Biochemist: The target is a eukaryotic protein with a MIP18 family-like domain. Its sequence, which may cover just one domain, is: MTLQNENPTVYETSTSTRVPRAHEEDESMPDAFDAEEIFDLIRNINDPEHPLTLEQLNVTQLRLISVDDDQSSITVRFTPTIPHCSMATLIGLCIRVRLLRSLPPRFKVTVMVTEGTHNSEAAVNKQLNDKERVAAALENNALSSVVNQCLSSAVVV

The starting design is a 75-residue minibinder: SEEERRRILLIHLLAAALDLEFAAGGEEGLTAEDFIRYFRRAYPGEKREEFLARFGLSAAELEREIARVWAEYTQ

Where does it sit?

Structural biologist: On a surface of helices and loops, where nonpolar target residues such as M87, A142 and L143 lie among polar ones such as E49, T89 and N140. The binder's helix 1 covers most of the site, with further contacts from helices 3 and 4. Every structure here is a computed model of the complex, and every outcome is a prediction rather than a measurement.

Biochemist: Call the best design so far the reference, beginning with that one. What does I11S do in helix 1?

Structural biologist: It is expected to hurt, so the reference stands. The binder's I11 rests against the target's P48, M87 and V146, whereas serine reaches only M87. The hydrogen bond from binder H12 to target E49 also disappears. A small polar side chain probably leaves this nonpolar patch poorly covered.

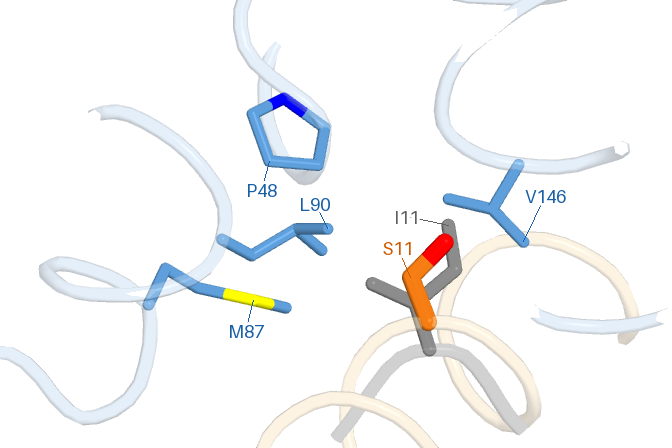
I11S beside target P48, M87 and V146, with the old side chain in gray, the new one in orange and target residues in blue. These views use one predicted model apiece and draw its polar contacts as dashes; the text follows the consensus of the predictions, so the two can differ.

Biochemist: What about Y73H, in helix 4?

Structural biologist: That is a large predicted loss, and tyrosine stays. The binder's Y73 lies against target N140 and hydrogen-bonds to it through its own backbone. The variant cannot be placed reliably on the target, so there are no new contacts to explain the size of the loss.

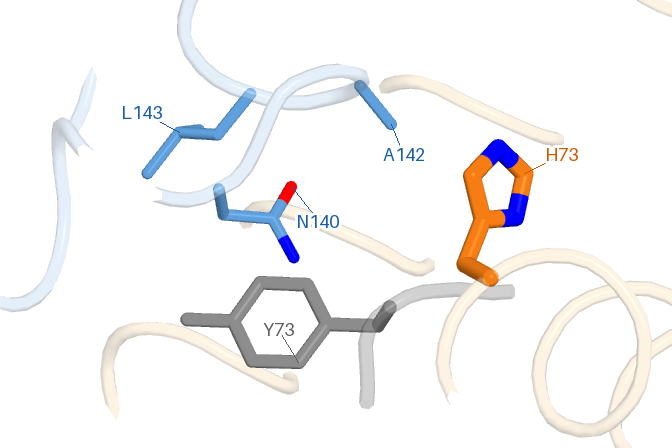
Y73H laid onto the earlier design's pose, near target N140, A142 and L143.

Biochemist: How does R7F+R54N fare, in helices 1 and 3?

Structural biologist: It is expected to hurt badly and is dropped. In the reference, binder R7 hydrogen-bonds to the backbone of target P48, and binder R54 forms salt bridges with target E6 and E49. Removing positive charge near those acidic loop residues could be costly, but the variant's pose is uncertain and neither edit is isolated.

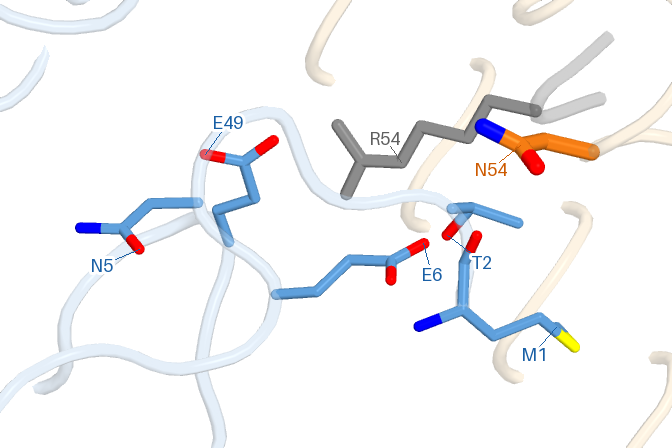
R54N with target residues including T2, E6 and E49.

Biochemist: And L18W, in helix 1?

Structural biologist: A predicted gain, and this variant becomes the reference. Leucine touches the target's T89 and L143. Tryptophan keeps both and extends to L93, Q127, V134 and A137, so its broad ring seems to fill space between target helices that leucine leaves open. Its neighbors adjust too. Binder D19 gains a hydrogen bond to target Q127, and binder F22 trades target T89 and A137 for K126 and D130.

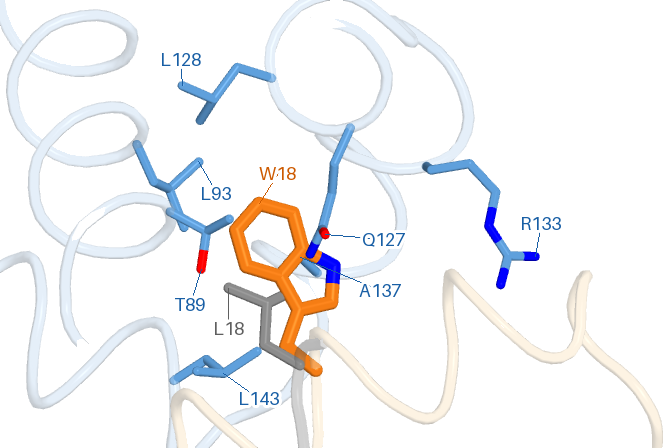
L18W among target T89, L93, Q127, A137 and L143.

Biochemist: From there, what happens with W18F+R54Y?

Structural biologist: The pair is expected to hurt, so the binder keeps W18 and R54. Phenylalanine is still aromatic but falls short of target L93 and V134. Tyrosine at 54 gives up the salt bridges to target E6 and E49 and leans on L3 instead. Either the smaller ring or the missing charge could account for the result.

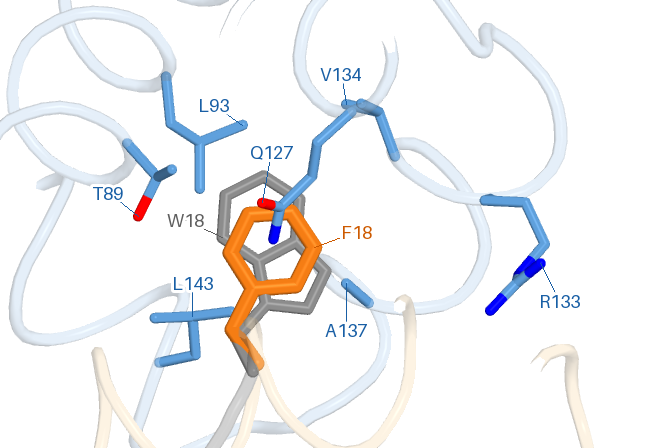
W18F with target T89, L93, Q127, V134, A137 and L143.

Biochemist: What does H12R do in helix 1?

Structural biologist: The prediction is essentially unchanged, and histidine is retained. Binder H12 hydrogen-bonds to target S86 and touches M87. Arginine keeps M87, reaches target Q4 and forms a salt bridge with E49, but lacks the S86 bond. The exchange may simply be an even one.

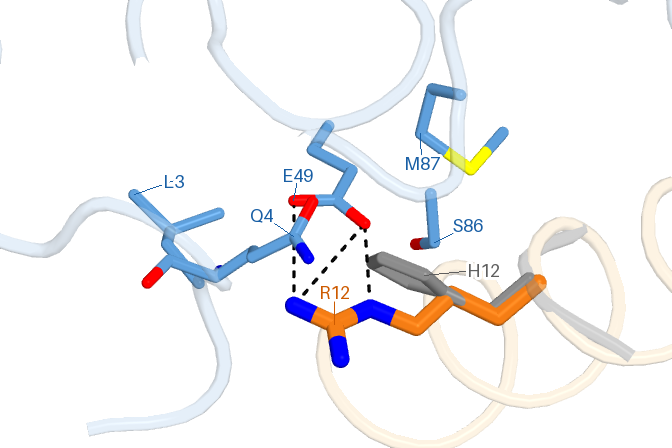
H12R near target Q4, E49, S86 and M87.

Biochemist: Over in helix 4, how about E72D+Y73K?

Structural biologist: That brings a predicted loss, and neither edit is kept. Binder E72 only grazes target A142, and the shorter aspartate has no lasting contact. Binder Y73 now lies against target L143 as well as N140, while lysine merely brushes N140 and loses the backbone hydrogen bond. Losing the ring is the likelier cause, though the edits are not separated.

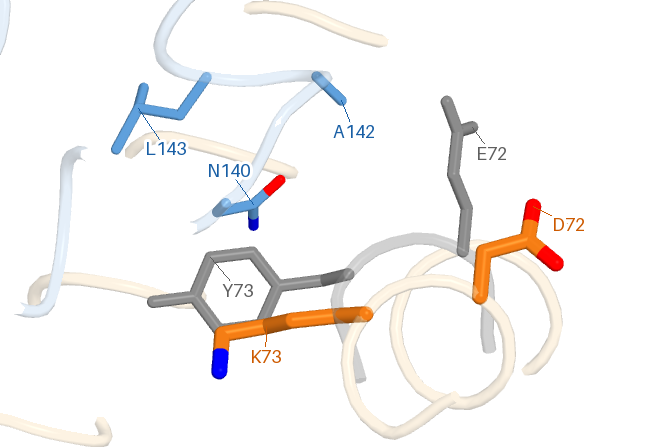
E72D+Y73K beside target N140, A142 and L143.

Biochemist: And L14Y+E72R, in helices 1 and 4?

Structural biologist: It comes out about neutral in the predictions, leaving the reference as it is. Tyrosine at 14 keeps leucine's contact with target A142 and adds V146. Arginine at 72 finds no stable partner on the target, and binder Y73 loses touch with target L143. The added and lost packing may cancel.

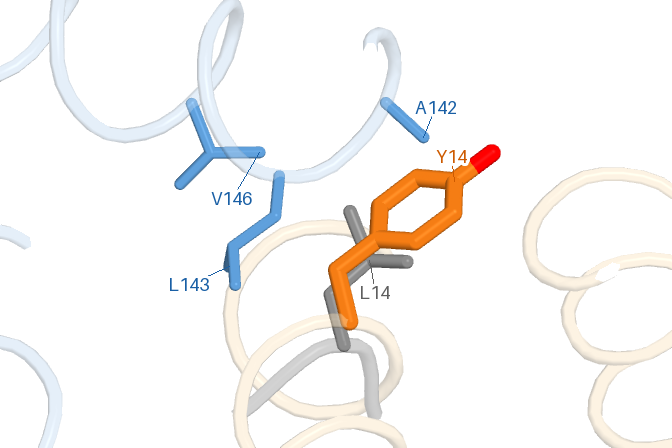
L14Y with target A142, L143 and V146.

Biochemist: What comes of D19N+R37A+A42Q?

Structural biologist: Together they are expected to help, and all three enter the reference. In helix 1, asparagine at 19 hydrogen-bonds to target T89 and Q127 just as aspartate does. Binder positions 37 and 42, in helix 2, make no sustained target contact before or after. The contacts therefore don't explain the gain. A neutral amide may be easier to bury than a charged carboxylate, but no single edit can take the credit.

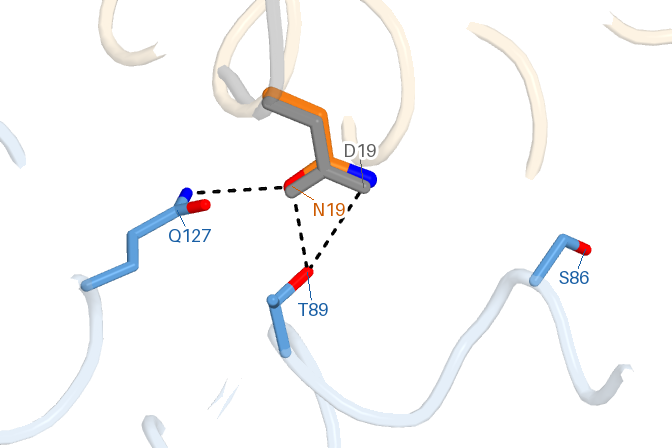
D19N beside target S86, T89 and Q127.

Biochemist: How does Y73H behave on this reference?

Structural biologist: Again it is a predicted loss and is set aside, though this time there is a pose to read. Histidine hydrogen-bonds to target N140 but lacks tyrosine's packing against N140 and L143. Binder E72 also slips off target A142. A hydrogen bond alone apparently cannot stand in for the larger ring.

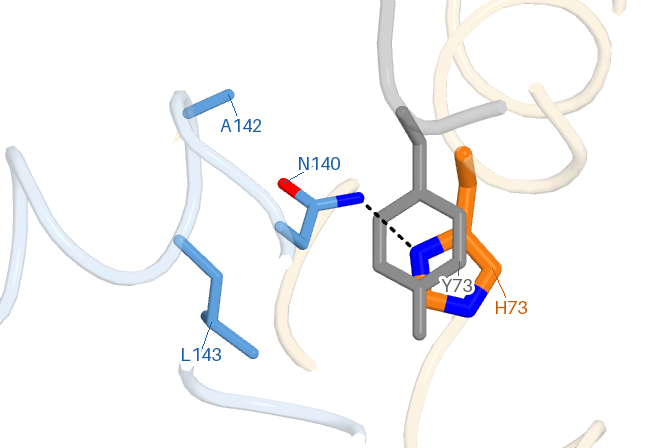
Y73H with target N140, A142 and L143.

Biochemist: And Y73A?

Structural biologist: Alanine is expected to hurt too, so tyrosine remains. It makes only glancing contact with target N140, without the hydrogen bond or the L143 contact. Alanine has the same backbone groups as tyrosine, which suggests that the ring helps hold the binder's backbone where it can make that bond.

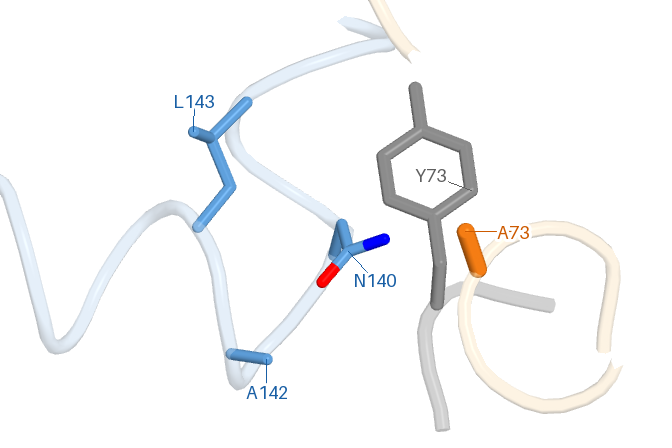
Y73A near target N140, A142 and L143.

Biochemist: Back in helix 1, what about A15E+E21Y?

Structural biologist: The predicted loss is large, and both are discarded. Binder A15 sits against target L90. Glutamate there adds contact with M87 and hydrogen-bonds to T89 and to the backbone of T89 and L90, while binder N19 loses its packing against target T89. Tyrosine at 21 just skims target R133, where glutamate has no regular contact. Burying a charge in a tight, partly nonpolar spot may cost more than the new bonds repay, although A15E is not examined alone.

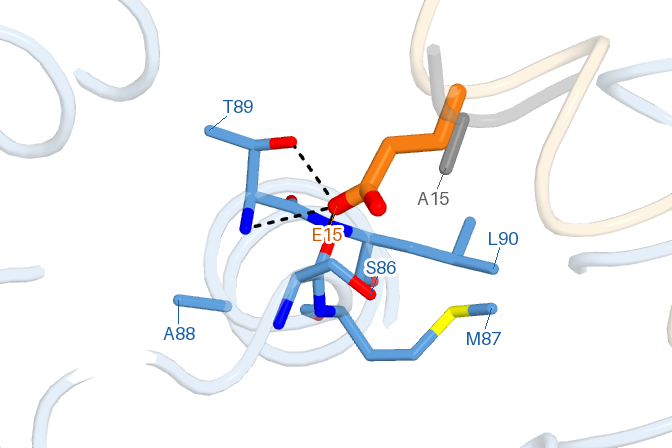
A15E among target S86, M87, T89 and L90.

Biochemist: What do K47L+L52M do in helix 3?

Structural biologist: They give a predicted gain and are carried forward in the new reference. Lysine at 47 has no persistent target contact, but leucine settles against target L3 and H84. Binder E50 also starts to touch target L3 and hydrogen-bond to its backbone. Position 52 stays off the interface with either residue. A better hold on the target's N-terminal loop is a plausible reason, but the gain belongs to the pair.

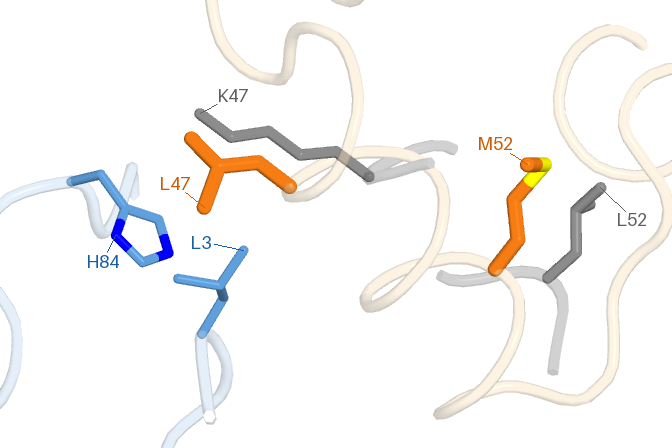
K47L+L52M with target L3 and H84.

Biochemist: How about R7I+N19M+R54Q?

Structural biologist: That set is expected to hurt severely and is not adopted. Isoleucine at 7 loses the hydrogen bond to the backbone of target P48. Methionine at 19 still touches target T89 but lacks asparagine's bonds to T89, Q127 and the S86 backbone. Glutamine at 54 bonds to the backbone of target Q4 but forfeits the salt bridges to E6 and E49. Each edit removes polar contacts, so the blame cannot be divided.

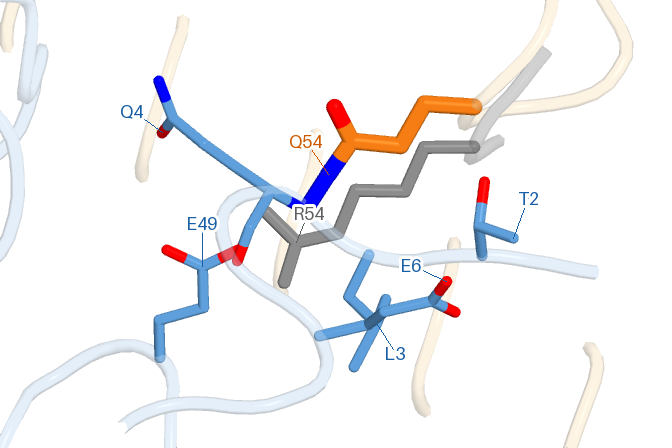
R54Q near target L3, Q4, E6 and E49.

Biochemist: What is the outcome for F22L, in helix 1?

Structural biologist: A large predicted loss from a single edit, so phenylalanine stays. Its ring lies against the target's K126, Q127, D130 and R133. Leucine keeps Q127 and R133 and picks up A123, but loses K126 and D130. Even charged side chains offer carbon surfaces, and a flat ring probably spans these better than a branched chain does.

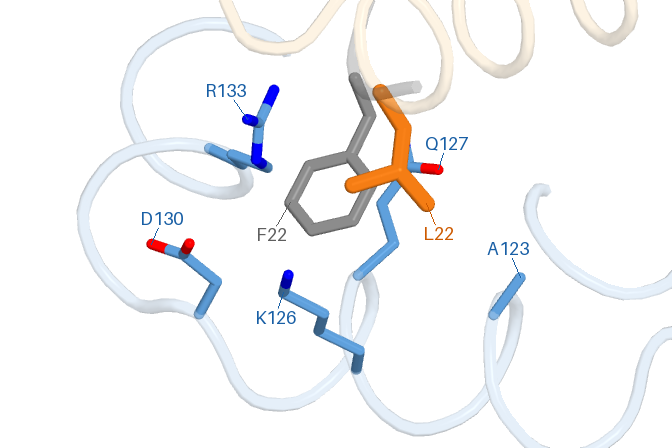
F22L among target A123, K126, Q127, D130 and R133.

Biochemist: And E46D, in helix 3?

Structural biologist: No real change is predicted, and the reference holds. Glutamate only brushes target L3, and aspartate loses that contact, while binder R54 no longer rests on target Q4. Neither contact seems to matter much here.

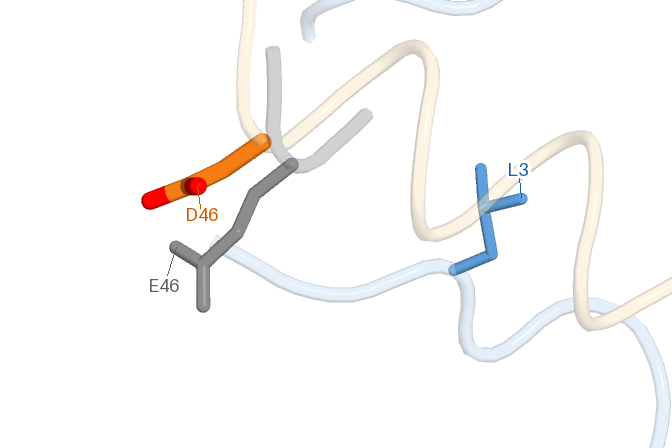
E46D beside target L3.

Biochemist: What about G26E, in the loop after helix 1?

Structural biologist: It is expected neither to help nor to hurt, so glycine is kept. Glycine lightly touches target R133 and glutamate makes no consistent contact, though the backbone of binder E21 gains a hydrogen bond to R133. The new side chain probably faces solvent.

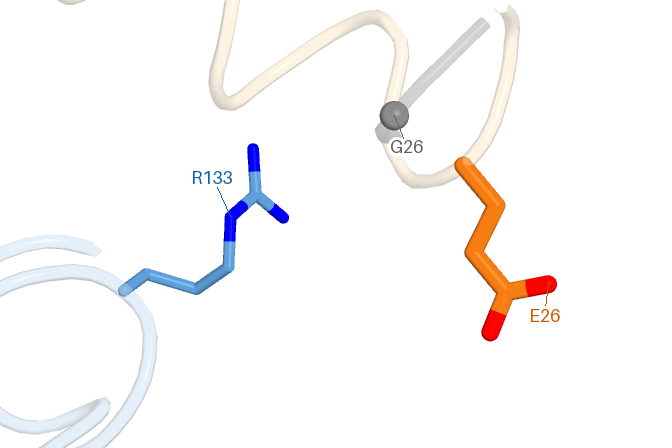
G26E near target R133.

Biochemist: Which design comes out best overall?

Structural biologist: The one carrying L18W+D19N+R37A+A42Q+K47L+L52M, a large predicted gain over the start, with a confidently modelled interface. Its sequence is: SEEERRRILLIHLLAAAWNLEFAAGGEEGLTAEDFIAYFRRQYPGELREEFMARFGLSAAELEREIARVWAEYTQ

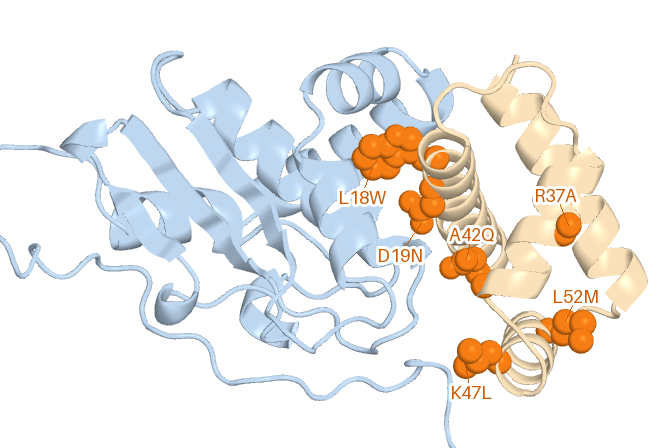
The whole final complex, with the target in pale blue, the binder in pale orange and side chains that differ from the start as orange spheres.

Biochemist: So what does this target want from a binder?

Structural biologist: The predictions favor large aromatic side chains at three binder positions: tryptophan at 18 reaching target L93 and V134, phenylalanine at 22 across K126 and D130, and tyrosine at 73 against N140 and L143. They also favor nonpolar isoleucine at 11 over target P48, M87 and V146. Single edits support each of these.

Combined edits give less certain support for a small residue at binder position 15, a hydrogen-bonding asparagine at 19, and leucine at 47 beside target L3 and H84. The same goes for arginine at 7, bonding to the target's P48 backbone, and at 54, pairing with target E6 and E49. Binder positions 12, 14, 26 and 46 appear to tolerate the replacements tried.

The predictions argue against shrinking the aromatic anchors, making position 11 small and polar, removing those arginines, or crowding a charge against target L90, even when it brings extra hydrogen bonds.